Side-chain swaps in a minibinder against methylmalonyl-CoA epimerase

A lone phenylalanine stood out among the histidines, prolines and charged side chains of this site on mitochondrial methylmalonyl-CoA epimerase. Nothing was tested at the bench, so all structures and changes in binding were computed predictions.

Target sequence: MAGPVWNLGRLNHVAIAVPDLEKAIAFYKNVLGAQVSDVVPLPEHGVSVVFVNLGNTKMELLHPLGSNSPIAGFLKKNEAGGMHHICIEVDDINKAVMDLKSKKIRSLSEGAKIGAHGKPVIFLHPKDCGGVLVELEQA

Starting binder, 70 residues: LSPEQRALAYRMAGYYAFQDDPNPFLDAFGDFIGAGDEEKEKMKEMFSKMSPEQADEAMLKILHAVMALQ

The two are predicted to dock like this:
Amino acid sequence: MAGPVWNLGRLNHVAIAVPDLEKAIAFYKNVLGAQVSDVVPLPEHGVSVVFVNLGNTKMELLHPLGSNSPIAGFLKKNEAGGMHHICIEVDDINKAVMDLKSKKIRSLSEGAKIGAHGKPVIFLHPKDCGGVLVELEQA
Amino acid sequence: LSPEQRALAYRMAGYYAFQDDPNPFLDAFGDFIGAGDEEKEKMKEMFSKMSPEQADEAMLKILHAVMALQ
């Protein structure tokens, strides 16, 4: 009767892996007219990030930083860049993890970890999510 | 974990998520544990004898263990 209760929330961001960060910034800022942040280096996560603020959500433009970037493999397979992952907020990430595990949805870690935004996150296996790398983030 | 080890853990996760070939994942894992080239090649040989399903399960177990150290 009582499985874990949790709810999806809003789309927190869409992450775009880009081979040329300056060219991507120019497109969103100068061609599309978007509000674009400064470059934020995240060496602990192996990326530089730029935020494109859309009001109701944001895009994260990701470029490899350092020799051990987690997006290097994606860019090797997708040389022009592309949509790397989506991040959806959840109201109770630990209950979400328990429920998804019971439904045979694999995750890339056993449980939630503190992510780049300082909140608990977990990445789900793309092969269990229709080919999309889904990040869940505690709201 | 050192900053290099944290970056390697994320790189392992990226390779696992986006590549079917276990070898880049195993190179990153070798670097994470401080293994030399001989140990890395031994792991690659062991994985080459597994079915795709066995290799995936083994890599996921390794990834979970590495991520738990964070």

The binder initially met the target mainly through helices 1 and 4. From helix 1, Phe18 lay against target Phe74, His84 and Leu133, and Tyr16 against target Leu108 and His125. Helix 4 ran along the target from Arg106 to Lys113. Each variant was made from, and compared with, the best design so far, called the parent sequence. All swaps were in the binder.

Variant 1. A17D put a carboxylate on helix 1, where Ala17 had rested against target Pro126. The swap was predicted to impair binding severely and was dropped. No reliable complex emerged, perhaps because a larger, charged group fitted badly against the nonpolar proline ring.

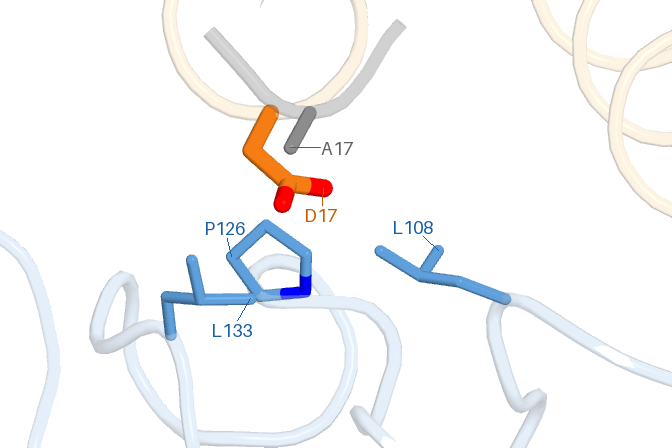
A17D near target Leu108, Pro126 and Leu133, with the old side chain gray, the new one orange and target residues blue. Here and below, any dashes link polar atoms that lie close in one sampled model; the discussion ignores those that don't recur across predictions.

Variant 2. Q19D changed a loop glutamine just past helix 1 that had only grazed target Gly73 and Lys77. It was expected to enhance affinity and entered the parent sequence. Asp19 formed a salt bridge with target Lys77. That charge pairing apparently outweighed losses elsewhere, including a hydrogen bond from the backbone of binder Phe18 to the same lysine.

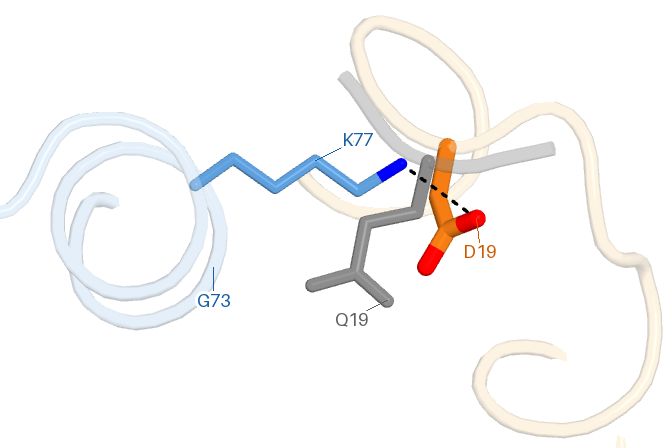
Q19D beside target Gly73 and Lys77.

Variant 3. A17V and L63F enlarged two nonpolar residues: Ala17 on helix 1, which touched target Pro126, and Leu63 on helix 4, which touched target Leu108. This was a far poorer predicted binder and was discarded. It had no dependable placement on the target. Crowding was plausible, though either swap could have caused it.

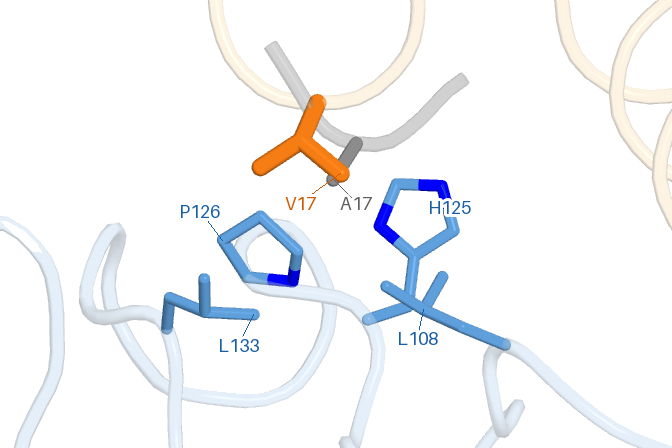
A17V among target Leu108, His125, Pro126 and Leu133.

Variant 4. Y15A removed a helix 1 ring that skimmed target Gly73, and F32Y added a hydroxyl on helix 2, at a position without lasting target contact. The pair was expected to help, and both were kept. Neither new residue steadily touched the target, although the backbone of binder Phe18 regained its hydrogen bond to target Lys77. The benefit seemed indirect and could not be assigned to one swap.

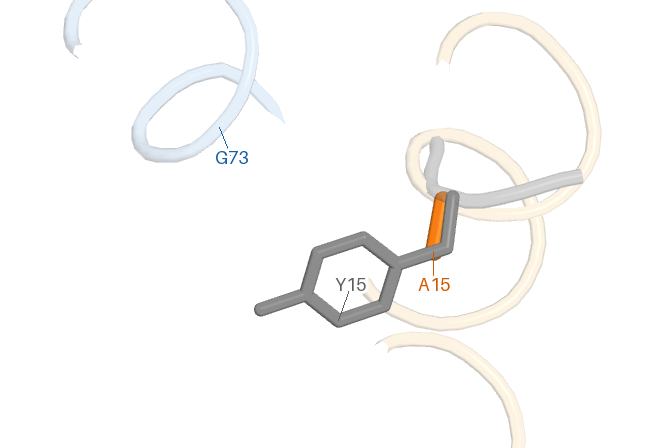
Y15A beside target Gly73.

Variant 5. Y10H and G14A both altered helix 1, where Tyr10 lay against target Glu44, His45 and Pro70, and Gly14 just reached that proline. Predicted binding hardly moved, so the parent sequence stayed. His10 hydrogen-bonded to target His45, and both new residues touched target Pro70. The ring's contact with target Glu44 was gone, so gains and losses may have cancelled.

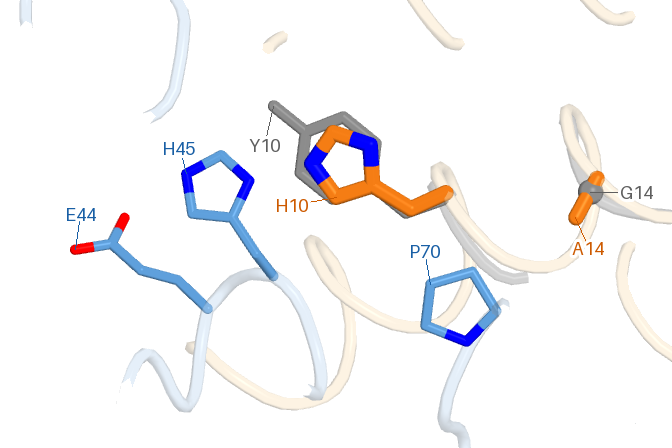
Y10H and G14A with target Glu44, His45 and Pro70.

Variant 6. Y10Q replaced the same tyrosine, with its contacts to target Glu44, His45 and Pro70, by a flexible amide. It was expected neither to help nor to hurt and was not retained. Gln10 touched only target Pro70, suggesting that the aromatic ring contributed little overall.

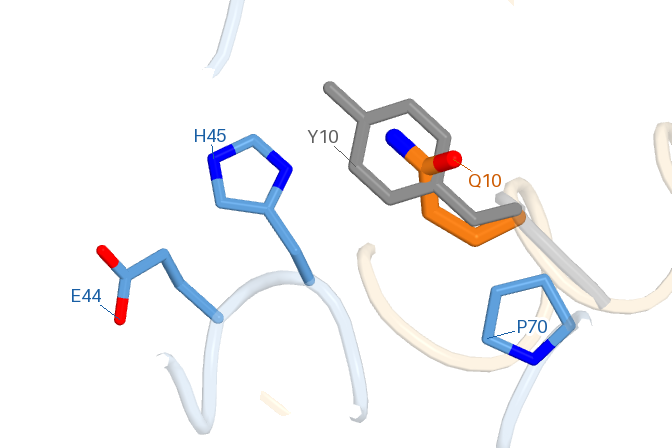
Y10Q with target Glu44, His45 and Pro70.

Variant 7. R11L removed a helix 1 arginine hydrogen-bonded to target Asn68. Alongside it, H64S shortened a helix 4 histidine that lay against target Ser109 and hydrogen-bonded to target Glu110 and the Ser107 backbone. Together they were expected to reduce affinity sharply and were rejected. No convincing bound arrangement remained, possibly because both helices lost polar anchors at once.

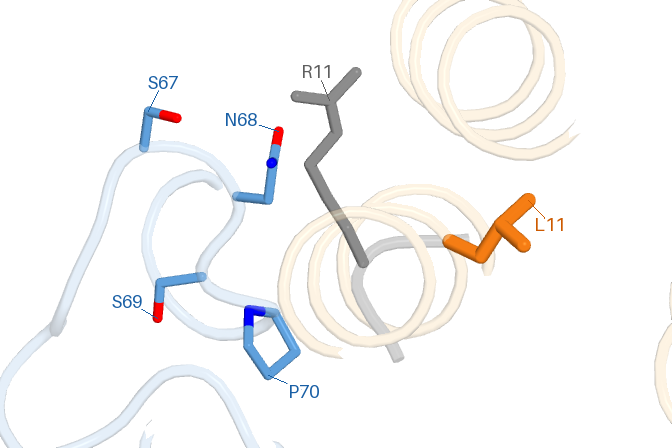
R11L overlaid on the parent's pose, with target Ser67, Asn68, Ser69 and Pro70.

Variant 8. E4K reversed a charge early in helix 1, where Glu4 brushed target Asn68. Expected affinity was about the same, and the swap was left out. Lys4 made equally marginal contact, so this position probably lay too near the edge for its charge to matter.

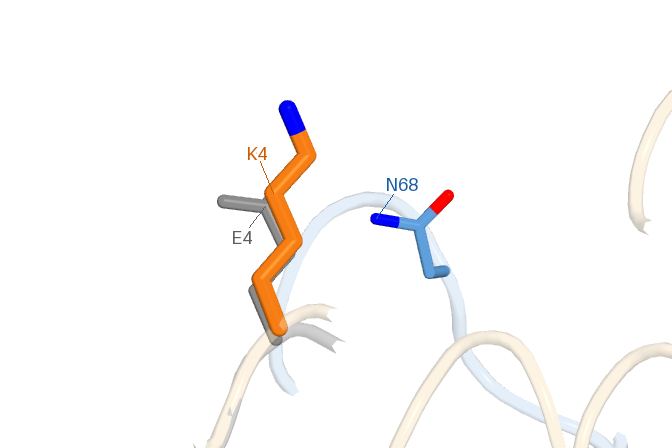
E4K near target Asn68.

Variant 9. G14A, now alone, added a methyl group where helix 1 had scarcely reached target Pro70. The result was a comparable predicted binder, and the parent sequence stood. Ala14 settled against the proline, as did binder Arg11, while binder Ala13 met target Leu108. These small added contacts were apparently worth little.

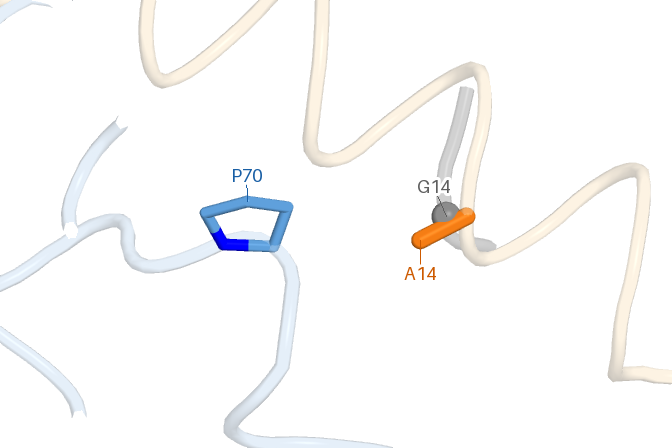
G14A beside target Pro70.

Variant 10. R6K changed a helix 1 arginine salt-bridged to target Glu44, and H64Q changed the helix 4 histidine contacting target Ser107, Ser109 and Glu110. The pair was predicted to impair binding and was dropped. Lys6 preserved the salt bridge, whereas Gln64 held both serines but lost target Glu110. That loss was a likely cause, though neither swap was tested alone and contacts also shifted elsewhere.

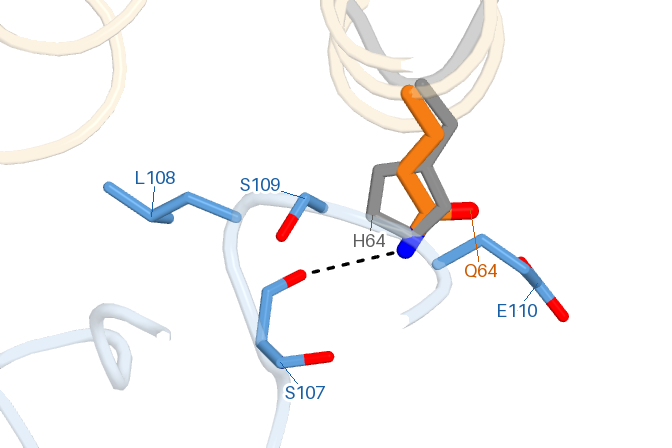
H64Q along target Ser107, Leu108, Ser109 and Glu110.

Variant 11. Y10Q was combined with L60Q on helix 4. Tyr10 had touched target Glu44, His45 and Pro70, and Leu60 had leaned on target Arg106. This was a better predicted binder and became the parent sequence. Gln10 retained target Pro70, while Gln60 only grazed target Arg106 and Ser107. Since Y10Q alone had been neutral, L60Q or the combination seemed responsible. An amide may suit that polar loop, but the contacts did not explain the gain.

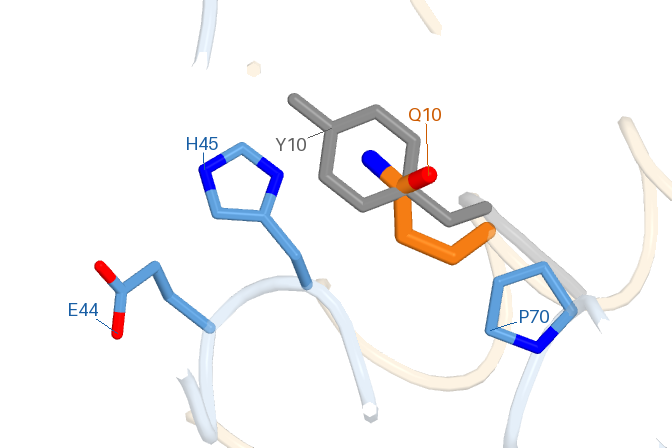
Y10Q near target Glu44, His45 and Pro70.

Variant 12. A28L enlarged an alanine on helix 2, and A35G removed a methyl group in a loop. Neither alanine had steadily touched the target. The swaps were expected to hurt badly, and the variant was set aside. The complex could not be modelled with confidence, which suggested an effect on the binder's own shape.

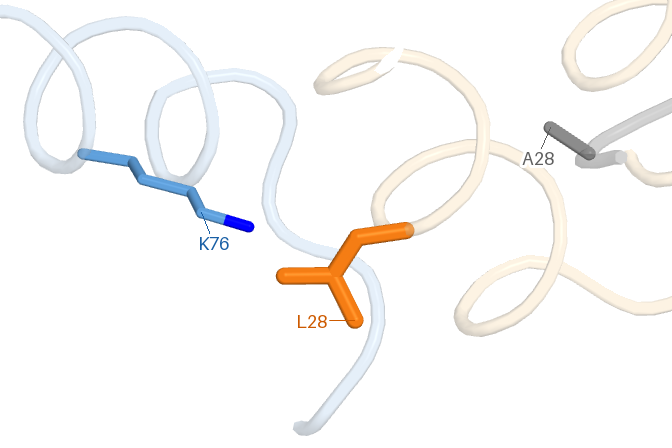
A28L overlaid on the parent's pose, with target Lys76.

Variant 13. Q54E and E57K rearranged charge on helix 4, at positions lacking regular target contact. Predicted binding was essentially unchanged, and neither was adopted. Glu54 and Lys57 also stayed clear of the target, presumably leaving the interface undisturbed.

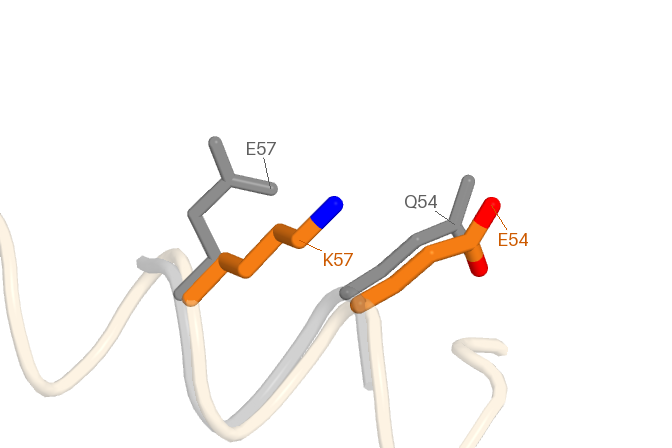
Q54E and E57K, with no target residue close enough to draw.

Variant 14. A35G alone changed the loop alanine that had no persistent contact with the target. A large reduction in affinity was expected, so Ala35 stayed. Again no trustworthy complex appeared, making this swap sufficient to account for variant 12. Glycine allows more backbone conformations and may have loosened a loop that positioned the helices.

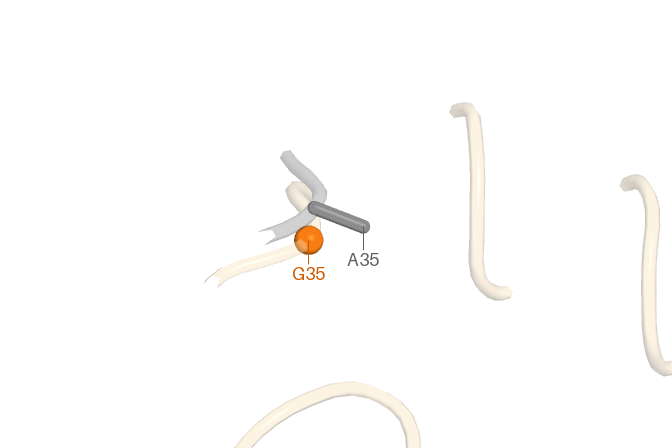
A35G overlaid on the parent's pose, with no target residue close enough to draw.

Variant 15. G14A was paired with A55K on helix 4. Gly14 had skimmed target Pro70, and Ala55 had no steady partner on the target. The pair made little difference to predicted binding and was not kept. Ala14 still only brushed the proline, and Lys55 found no partner. New contacts from binder Gln10 to the target Glu44 backbone and from binder Ala17 to target Leu108 apparently added little.

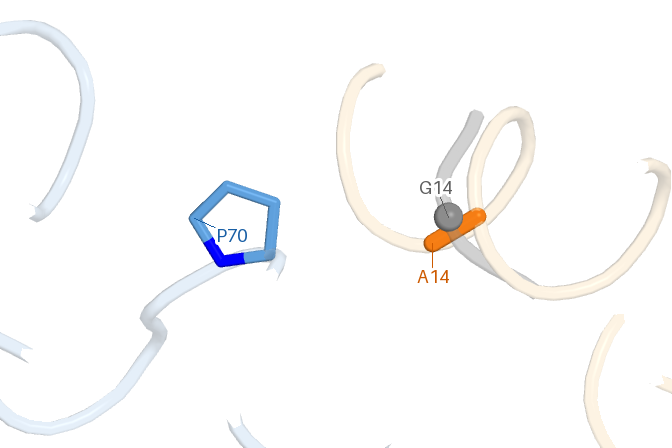
G14A near target Pro70.

Variant 16. G14A, at the fringe of target Pro70, was joined by A28L, at the helix 2 position without stable target contact. The combination was predicted to improve binding, and both entered the parent sequence. Ala14 rested on the proline, binder Gln60 met target Arg106, and the two new contacts of variant 15 returned. Leu28 made no lasting target contact but may have steadied the fold. G14A had been neutral before, which pointed to Leu28 or the pairing.

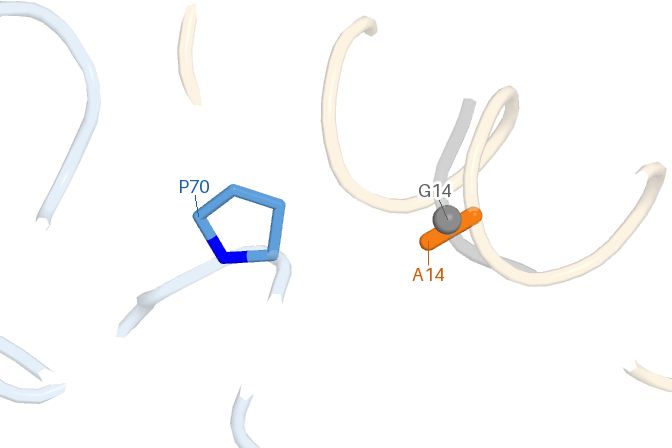
G14A with target Pro70.

Variant 17. D20Y and D56E altered two salt-bridging aspartates: loop residue Asp20, paired with target Lys127, and Asp56 on helix 4, paired with target Arg106. The variant was a poorer predicted binder and was rejected. Glu56 kept its bridge, but Tyr20 merely lay against the lysine, and binder Gln60 lost its hold on target Arg106 and Ser107. Either the missing charge or disturbance by the longer glutamate could have been responsible.

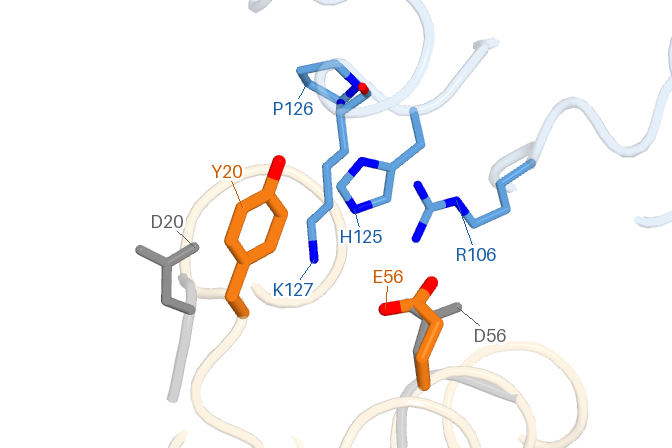
D56E and D20Y with target Arg106, His125, Pro126 and Lys127.

Variant 18. A17Y and D19Y introduced aromatic rings where Ala17 on helix 1 touched target Leu108 and Pro126, and loop residue Asp19 paired with target Lys77. They were expected to hurt greatly, and neither was kept. No credible bound structure resulted. Tyrosine probably overfilled the space at position 17, and removing the neighbouring charge may have added to the cost.

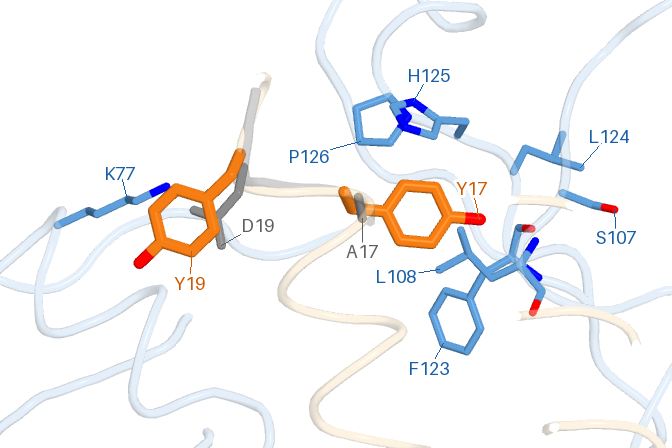
A17Y and D19Y overlaid on the parent's pose, with target residues including Lys77, Leu108, His125 and Pro126.

The best design was variant 16, which carried Y10Q, G14A, Y15A, Q19D, A28L, F32Y and L60Q. It was a far better predicted binder than the start, with a confidently modelled interface.

Final sequence: LSPEQRALAQRMAAAYAFDDDPNPFLDLFGDYIGAGDEEKEKMKEMFSKMSPEQADEAMQKILHAVMALQ

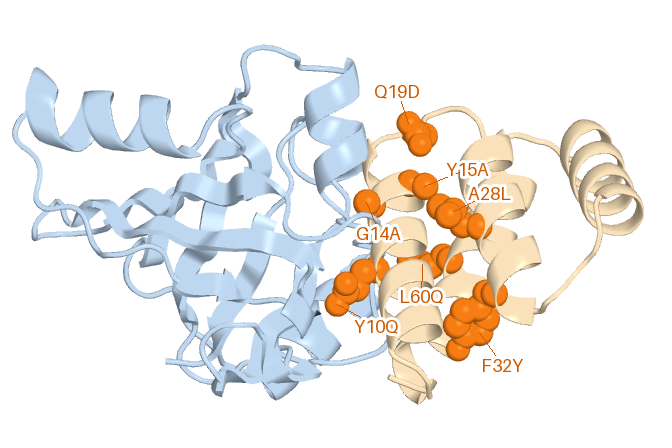
The final complex, with the target pale blue, the binder pale orange and side chains that differ from the start as orange spheres.

The predictions favored a nonpolar centre on binder helix 1. Phe18 lay against target Phe74, His84 and Leu133, and Tyr16 against target Leu108 and His125, although neither ring was varied. Between them, binder position 17 appeared to need a small side chain such as alanine. Binder position 10 accepted tyrosine, histidine or glutamine beside target Pro70.

Around that centre, the predictions favored acidic side chains facing positive charges, with binder Asp19, Asp20 and Asp56 meeting target Lys77, Lys127 and Arg106, respectively. Only the benefit of Asp19 was isolated. Hydrogen bonds came from binder Arg11 to target Asn68, from binder Gln60 and His64 to the target Ser107 backbone, and from that histidine to target Glu110. Binder Leu63 and Met67 added packing against target Leu108 and Lys113.

The changes to avoid were charge or bulk at binder position 17 and glycine at position 35. The case against bulk rested partly on paired swaps, and the case for preserving binder Arg11, Asp20, Leu63 and His64 rested wholly on them. Added contacts alone often left predicted affinity unchanged, while a residue away from the interface could matter greatly, probably by holding the binder in shape.